# Fitting a nanobody to a bacterial P-II protein

A serine near the end of a helix stands out on this face of the target, the putative nitrogen regulatory protein P-II glnB-like protein 1. It offers both its backbone and its small polar side chain to the CDR2 loop of our starting nanobody.

Target sequence: MKLIRAIVRSEKEPQVLKSLESGGFYAMTKFPVVGRGQQQGIQVGDVSYDTLSKLEFLVVVSDTDLAAVVQCIEEAAYTGHPGDGKIFIQEVLSSHTIRTGAEEHGE

Starting nanobody: EVQLVESGGGLVQPGGSLTLSCAASGFTFSSYAMAWYRQAPGKKRELVAFITTDGRPYYMDSVKGRFTISRDNAKNSVYLQMNSLRAEDTAVYYCAAKNPGSLYPSWGQGTLVTVSS

Predicted structure:
């Protein structure tokens, strides 16, 4: 069981959501983030920004579906320009469903 | 209740072709992403290809360019066209429906594909 942390351009939210939903990967959490990549920020008019607003998606997936979900997110978020974001993958040892007390364990 | 019935497996020579079919019932087929998985003897089950609710196909690198997944929502069916088959494609192939409320799909019974070198 893996956790996907996908940091993408905020304007790509609809495409990433649609891709995940149409692929059958409904369970996700998203939240706004600010970050500084290797691009050193952005200038808008006379104002220089050290960080850029992005959107982070959290998606828990089975090991067998990991490559599929990464592919869905990459294709939906892609522009080919610096600042497209990054996907981090972490181990999940277990999950606990609050309403039912159900437990799922990795592997 | 979800029911998935695979067909079209068999023995084929390397370089040959097969078409797998999966008939689905017991759910609103057009609302589910569908997939093919395979399991070779002694190995973990692996994703081969999946197709979104709106018909966009995705392929694992090992089959890209050789396999084609498609769906027919009017017939509640999903297909896997397998071309240029190789010995490493020998496996039991499973049709799967991606359950929205679960990490794990609903599975069919599987159909055996044997590629004899």
């Amino acid at each position: 069981m893996k956790l996907i942390r996908a940091i993408v351009r905020s304007e790509k939210e609809p495409q990433v959501l649609k891709s995940l939903e149409s692929g059958g990967f409904y369970a996700m959490t998203k939240f706004p983030v600010v970050g500084r990549g290797q691009q050193q920020g952005i200038q808008v008019g006379d104002v220089s920004y050290d960080t850029l607003s992005k959107l982070e998606f959290l998606v828990v997936v089975s090991d067998t579906d990991l490559a599929a979900v990464v592919q869905c997110i990459e294709e939906a978020a892609y522009t080919g320009h610096p600042g497209d974001g990054k996907i981090f993958i972490q181990e999940v040892l277990s999950s606990h469903t609050i309403r039912t007390g159900a437990e799922e364990h990795g592997e | 209740e979800v029911q998935l019935v695979e067909s079209g497996g068999g023995l084929v020579q390397p370089g040959g072709s097969l078409t797998l079919s999966c008939a689905a019932s017991g759910f609103t087929f057009s609302s589910y992403a569908m997939a093919w998985y395979r399991q070779a003897p002694g190995k973990k089950r692996e994703l081969v290809a999946f197709i979104t609710t709106d018909g966009r196909p995705y392929y694992m690198d090992s089959v890209k360019g050789r396999f084609t997944i498609s769906r027919d929502n009017a017939k509640n069916s999903v297909y896997l066209q397998m071309n240029s088959l190789r010995a490493e494609d020998t496996a039991v192939y499973y049709c799967a429906a991606k359950n929205p409320g679960s990490l794990y799909p609903s599975w069919g019974q599987g159909t055996l594909v044997t590629v004899s070198s």

All structures and binding effects here are computed predictions, not experimental measurements. Residues are numbered sequentially along each chain, without an antibody numbering scheme. Each step edits the parent, meaning the best design so far.

At the outset, the binder's Thr52, Thr53 and Arg56 gather around that serine, target Ser22. Binder Phe50 and Tyr58 lie against a second target helix, which carries Ala68, Gln71, Cys72 and Glu75. CDR3 supplies a salt bridge to target Asp65 and packs against the neighboring strands.

## CDR1 and CDR2 around target Ser22

Step 1 combines A33D and F50Y. The predicted effect on binding is negative. In the parent, Ala33 of CDR1 rests on target Gly23, while Phe50 of CDR2 contacts target Phe25, Ala68 and Cys72. The variant cannot be placed reliably, so its contacts are unknown. Burying a carboxylate or an added hydroxyl here could be costly, but the two edits cannot be judged separately.

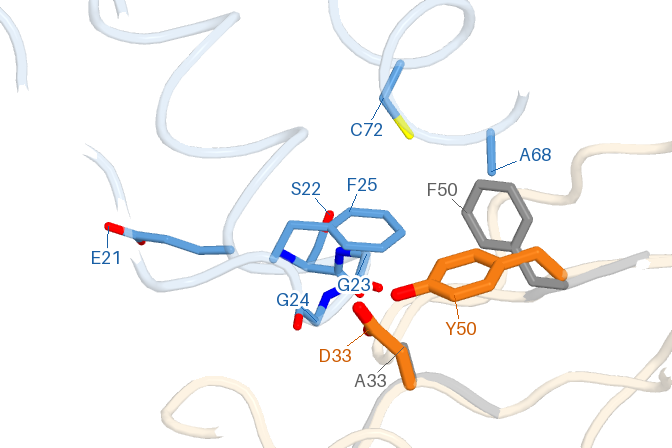
F50Y and A33D laid onto the parent's pose, with old side chains gray, new ones orange, and target residues, including Gly23, Phe25 and Cys72, blue. Throughout, dashed lines are the polar contacts of just the one model drawn; the discussion ignores those that don't recur across predictions.

Step 2 makes T52N. Benchmarked against the parent, the variant ranks lower for predicted binding. Binder Thr52 packs against target Ser22, and with asparagine there, no dependable pose emerges. The longer, more polar side chain may fit poorly so close to the helix.

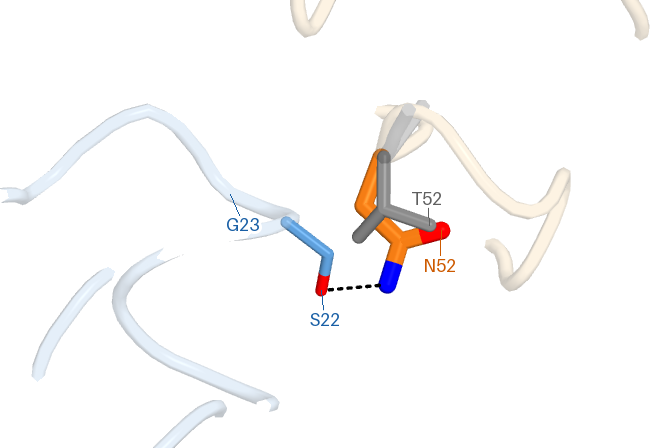
T52N beside target Ser22 and Gly23.

Step 3 pairs S31L with T52E. Carrying both, the binder is predicted to bind less well than the parent. Its Ser31 has no stable target contact to lose, whereas the glutamate replaces a residue that touches target Ser22. Crowding at position 52 is again plausible, although the variant's pose is uncertain and the leucine may contribute.

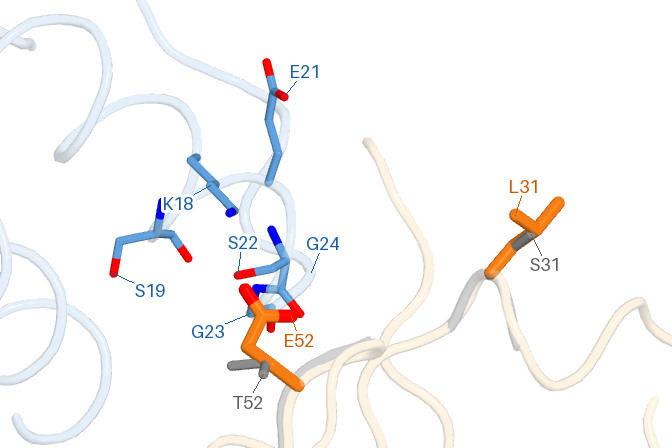
T52E and S31L superimposed on the parent's pose, near target Glu21, Ser22 and Gly23.

## CDR3 and the flanks of the site

Step 4 makes K98R in CDR3. With this edit, the binder is expected to hold the target more strongly. Arg98 keeps both roles of the lysine, packing against target Phe25 and forming a salt bridge with target Asp65, while binder Phe50 loses its own contact with Phe25. The broad, flat guanidinium group may pair with the carboxylate in a better geometry than lysine's amine does. K98R is carried forward.

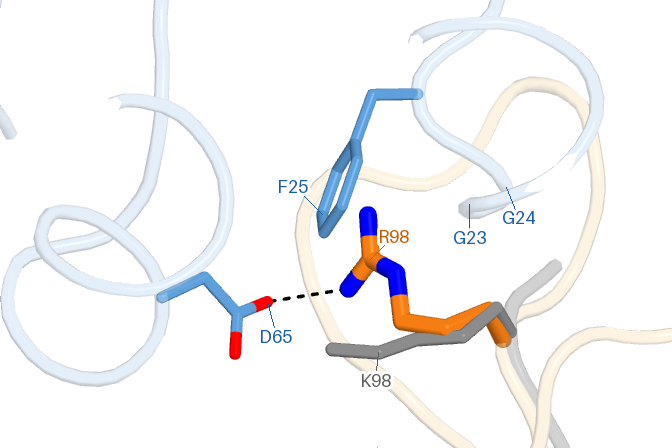
K98R with target Gly23, Gly24, Phe25 and Asp65.

Step 5 assesses L103V, and the variant's computed binding is weaker than the parent's. Binder Leu103 spans target Met1, Val60, Val61, Ser62 and Glu104. Valine, shorter by a carbon, reaches only Val61 and Ser62. A new backbone hydrogen bond from binder Ser31 to target Tyr26 apparently fails to repay the lost packing, and leucine stays.

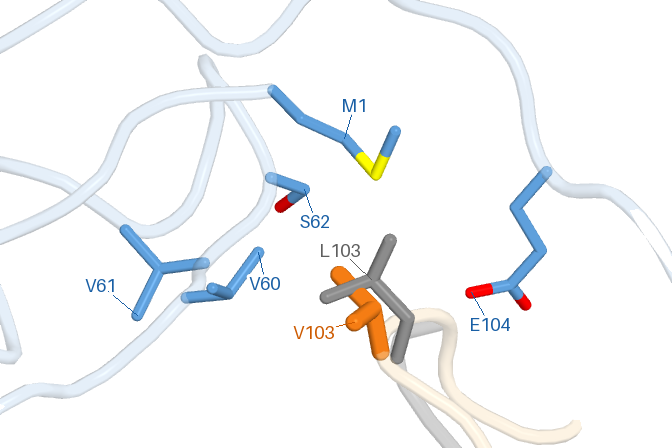
L103V against target Met1, Val60, Val61, Ser62 and Glu104.

Step 6 brings together D54S, P57A, P100A and Y104S. Their modelled effect on binding is about neutral. Binder position 54 still grazes target Ser22, position 57 remains without a steady partner, and Ala100 meets target Tyr26 as the proline did. Binder Ser104 gives up the tyrosine's contact with target Ser62, and Leu103 loses part of its packing. The contacts do not explain why these losses cost so little. The parent is retained.

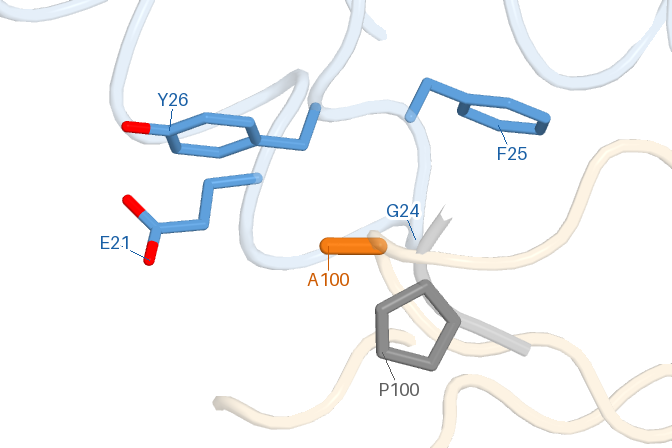
P100A near target Gly24, Phe25 and Tyr26.

Step 7 introduces D54S, Y58W, P100G and P105E. Against the parent, this variant ranks far lower for predicted binding. The parent's Tyr58 lies along target Gln71, Cys72 and Glu75 and hydrogen-bonds to that glutamate, while its Pro105 brushes target Asp65. No reliable pose shows what replaces these contacts. Tryptophan may be too bulky, glycine may loosen CDR3, or the new glutamate may repel Asp65.

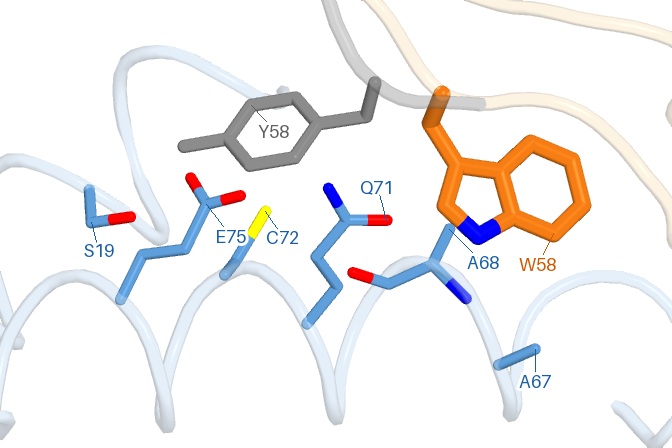
Y58W beside target Gln71, Cys72 and Glu75.

Step 8 makes R56Y, Y59N, G101Y and Y104H. So edited, the binder is essentially unchanged in predicted binding. Its Arg56, which in this parent forms a salt bridge with target Glu75, gives way to a tyrosine that hydrogen-bonds to the same residue. Binder Asn59 loses a backbone hydrogen bond to target Gln71, Tyr101 finds no steady partner, and His104 only skims target Ser62 and Glu104. Binder Tyr58 also loses its hydrogen bond, and Met60 its contact with target Ala67. These interactions seem replaceable as a set, but none of the edits is kept.

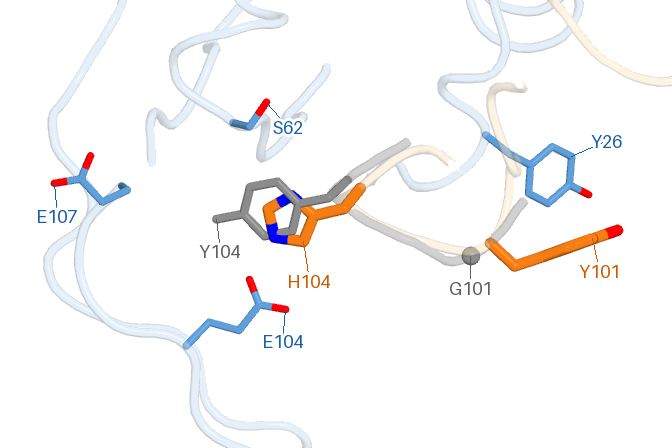
Y104H and G101Y with target Tyr26, Ser62, Glu104 and Glu107.

## The binder's face against the two helices

Step 9 applies T52N to the parent bearing Arg98. With this edit, the nanobody is expected to bind less strongly. This time a pose is available, and Asn52 packs against target Ser22 just as threonine does. The contacts alone do not explain the decline, though a poor fit for the larger amide remains plausible.

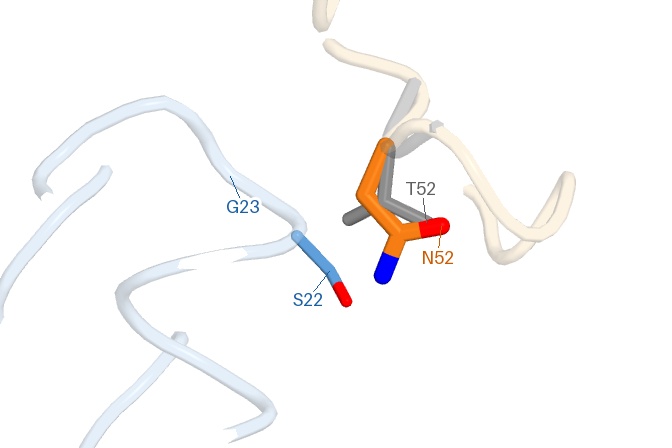
T52N next to target Ser22 and Gly23.

Step 10 assesses D54V, G55D, Y58F and P100A, and the variant is predicted to bind more strongly than the parent. Binder Val54 packs against target Ser22, which the aspartate hardly reached, and Thr53 gains a hydrogen bond to that serine's backbone. Binder Phe58 keeps the ring's packing on the second helix without the hydrogen bond to target Glu75. Binder Ala100 stays on target Tyr26, and Asp55 makes no stable contact.

Closer packing around the serine may outweigh the losses, which also include the hydrogen bond from binder Tyr37 to target Asp65. No single edit can take the credit, and all four pass into the new parent.

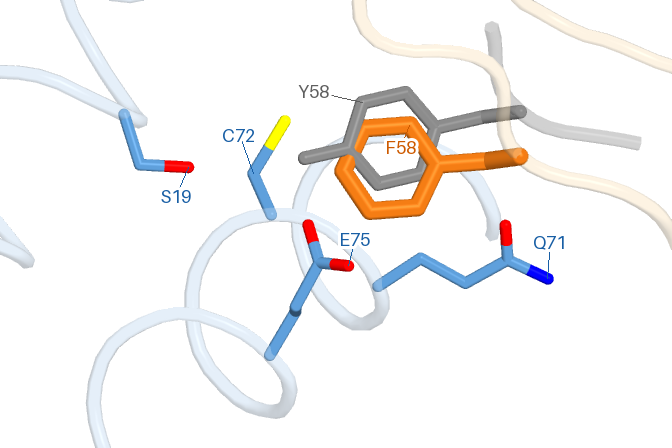
Y58F with target Ser19, Gln71, Cys72 and Glu75.

Step 11 pairs A33H with Y104N. The computed effect on binding is strongly negative. In the parent, Ala33 sits against target Gly23, and Tyr104 contacts target Ser62 and Glu107. The variant has no trustworthy pose. Packing against a glycine means approaching the main chain closely, so an imidazole ring may not fit, although removing the tyrosine could also matter.

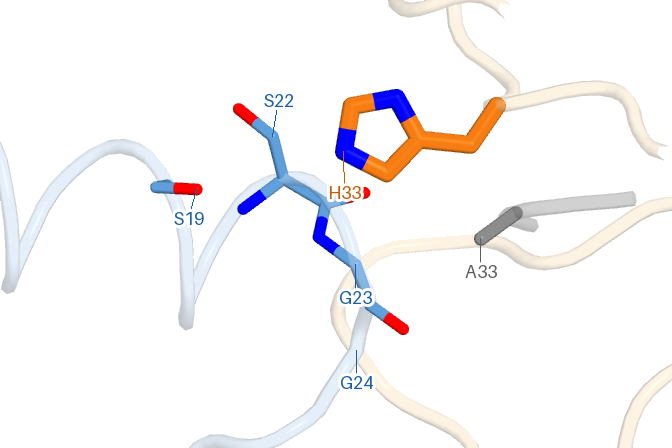
A33H facing target Ser22, Gly23 and Gly24.

Step 12 combines T52G and R56D. Compared with the parent, the variant ranks higher for predicted binding. Where threonine packed against target Ser22, Gly52 now makes a backbone-to-backbone hydrogen bond with it. Binder Asp56 also hydrogen-bonds to Ser22, in place of the arginine's salt bridge with target Glu75. Binder Phe50 trades target Ala68 for Ser22, and Tyr37 recovers its hydrogen bond to target Asp65.

Removing a side chain may let CDR2 settle closer to the helix, where a short acceptor such as aspartate can reach the serine. Both edits are carried forward, with their separate contributions unresolved.

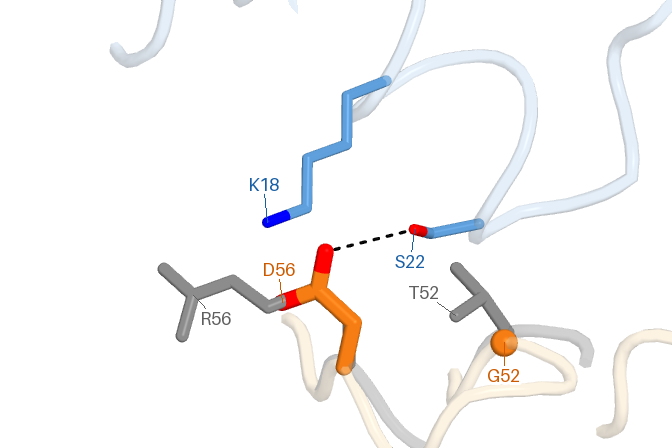
R56D and T52G near target Lys18 and Ser22, with the old binder laid onto the new pose.

## The rim at target Tyr26 and the CDR2 contacts

Step 13 makes A100W. Carrying tryptophan, the binder is about level with the parent in modelled binding. Trp100 contacts target Tyr26, as alanine and proline did before it. Tolerance of such different sizes suggests an open edge where extra bulk adds little. The parent keeps Ala100.

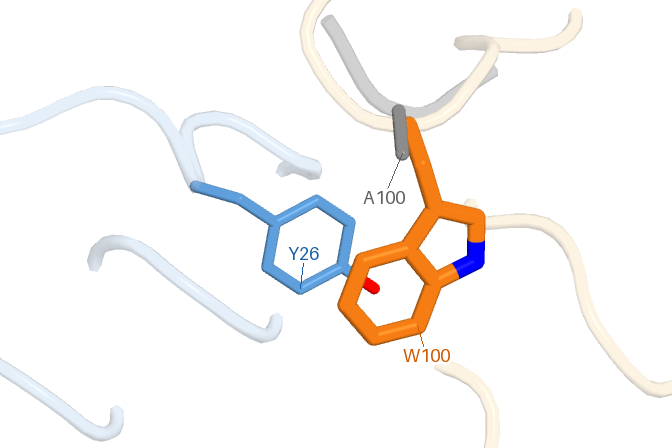
A100W beside target Tyr26.

Step 14 introduces S31A, D56N, F58P and Y59G. If edited this way, the nanobody is expected to bind far less strongly. In the parent, Asp56 hydrogen-bonds to target Ser22, Phe58 covers target Gln71 and Cys72, and the backbone of Tyr59 bonds to Gln71. The variant cannot be positioned with confidence. Proline removes the aromatic ring and, beside a flexible glycine, may distort the binder's strand, though the other edits could share the cost.

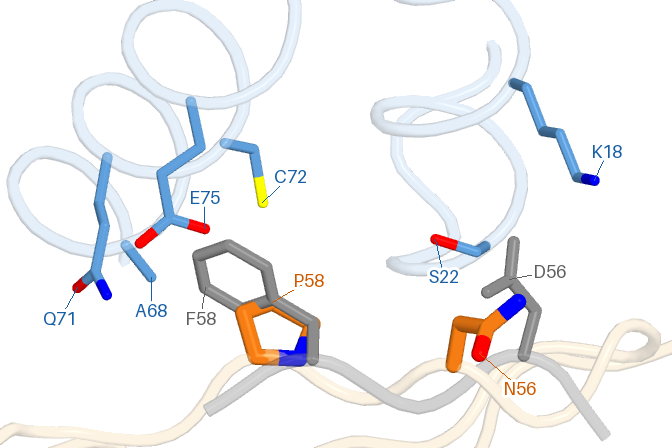
F58P and D56N with target Ser22, Gln71, Cys72 and Glu75.

Step 15 assesses G52N alone, and predicted binding is far weaker than the parent's. Asn52 still touches target Ser22, but the glycine's backbone hydrogen bond is gone. Binder Ala33 also leaves target Gly23, and binder Tyr104 loses its hydrogen bond to the backbone of target Glu107. A reasonable inference is that the side chain props the surfaces apart, which agrees with both earlier asparagine variants.

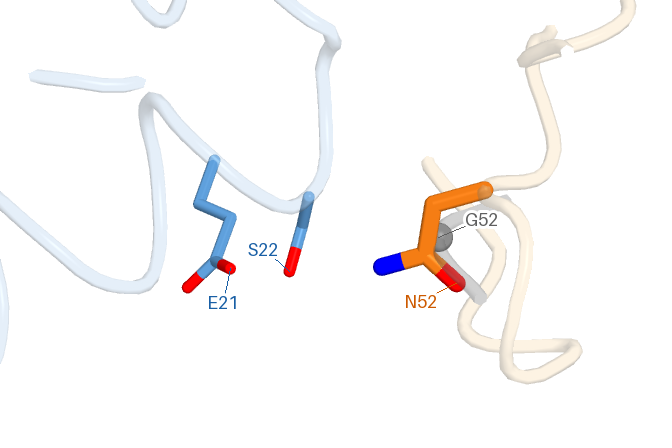
G52N beside target Glu21 and Ser22.

Step 16 makes S30G, G52T, D56K and F58Y. The predicted effect on binding is negative. Binder Lys56 forms a salt bridge with target Glu75, Tyr58 extends its packing to that glutamate, and position 30 still has no steady contact. At target Ser22, the hydrogen bonds from binder positions 52 and 56 disappear, although Thr53 gains a backbone one. Binder Phe50 moves from target Ser22 and Gly23 back to Ala68. This resembles the earlier CDR2 arrangement and suggests that enclosing the serine is worth more than reaching the glutamate.

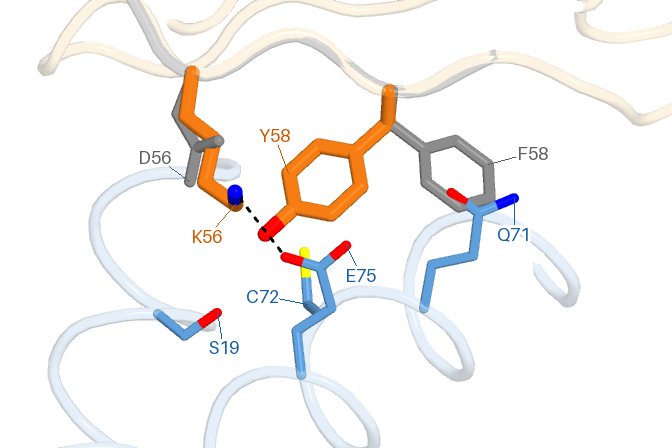
F58Y and D56K near target Gln71, Cys72 and Glu75, with the old binder superimposed on the new pose.

## CDR1 and the packing side chains

Step 17 makes S31D. Benchmarked against the parent, the variant ranks about equally for computed binding. Binder Ser31 only grazes target Tyr26, and aspartate makes no lasting contact, so its charge probably stays in solvent. The edit is not adopted.

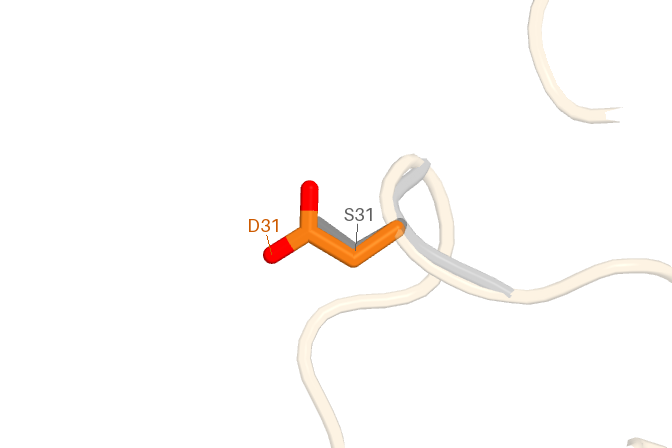
S31D, with no target residue near enough to be drawn.

Step 18 combines A33S, F50Q, F58Q and R98M. Carrying these, the binder is severely impaired in predicted binding. The parent's Ala33 and Phe50 cover target Gly23, its Phe58 lies on the second helix, and its Arg98 pairs with target Asp65. Glutamines lack the flat faces of the rings, and methionine cannot form a salt bridge. With no reliable pose and so many changes at once, the loss cannot be apportioned.

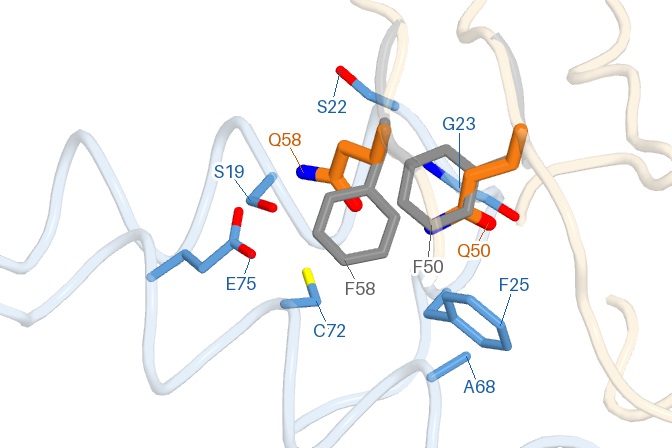
F50Q and F58Q laid onto the parent's pose, near target Ser22, Gly23, Cys72 and Glu75.

Step 19 pairs A33I with L103V. With these edits, the nanobody is expected to bind much less strongly. Ile33 touches target Gly24 as well as Gly23, but the backbone hydrogen bond between binder Gly52 and target Ser22 is lost, perhaps because the branched side chain acts as a wedge. Of the leucine's target partners, Val103 retains only Ser62. Valine was already unfavorable alone in an earlier parent, so both edits may contribute.

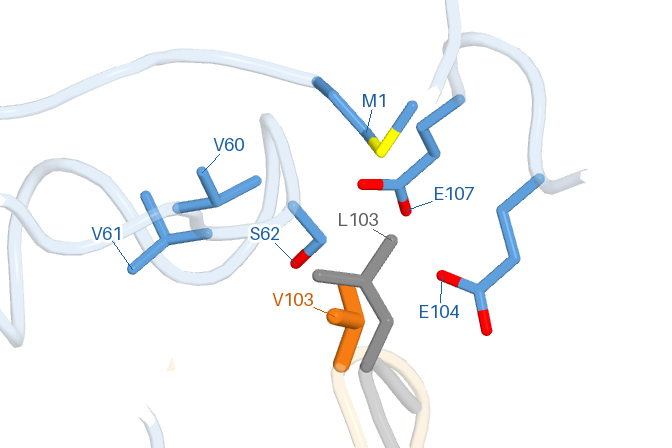
L103V among target Met1, Val60, Val61, Ser62, Glu104 and Glu107.

## The whole interface

The best design is the parent established in step 12. It carries T52G, D54V, G55D, R56D, Y58F, K98R and P100A. Its predicted binding is far better than that of the starting nanobody, and its interface is modelled with moderate confidence.

Final nanobody: EVQLVESGGGLVQPGGSLTLSCAASGFTFSSYAMAWYRQAPGKKRELVAFIGTVDDPFYMDSVKGRFTISRDNAKNSVYLQMNSLRAEDTAVYYCAARNAGSLYPSWGQGTLVTVSS

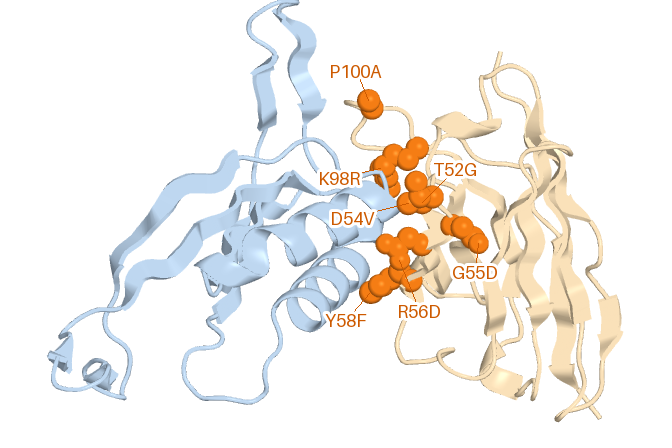
The final complex, with the target pale blue, the binder pale orange and the side chains that differ from the start as orange spheres.

The predictions favor a binder that fits closely around target Ser22 and Gly23. That means glycine at binder position 52, paired with a short hydrogen-bond acceptor such as Asp56, and supported by a small Ala33 and an aromatic Phe50. Along the second helix, the favored design lays Phe58 on target Gln71 and Cys72, while framework Lys64 pairs with target Glu75.

In CDR3, the predictions prefer arginine to lysine at position 98, where it joins framework Tyr37 in holding target Asp65. They prefer leucine to valine at position 103, where it reaches across the patch from target Met1 to Ser62. Binder positions 31 and 100 appear more permissive.

The clearest edits to avoid are asparagine at position 52 and shortening Leu103. Evidence from combined edits also argues against bulk or charge at position 33, replacing the rings at positions 50 and 58 with non-aromatic residues, and removing the positive charge at position 98.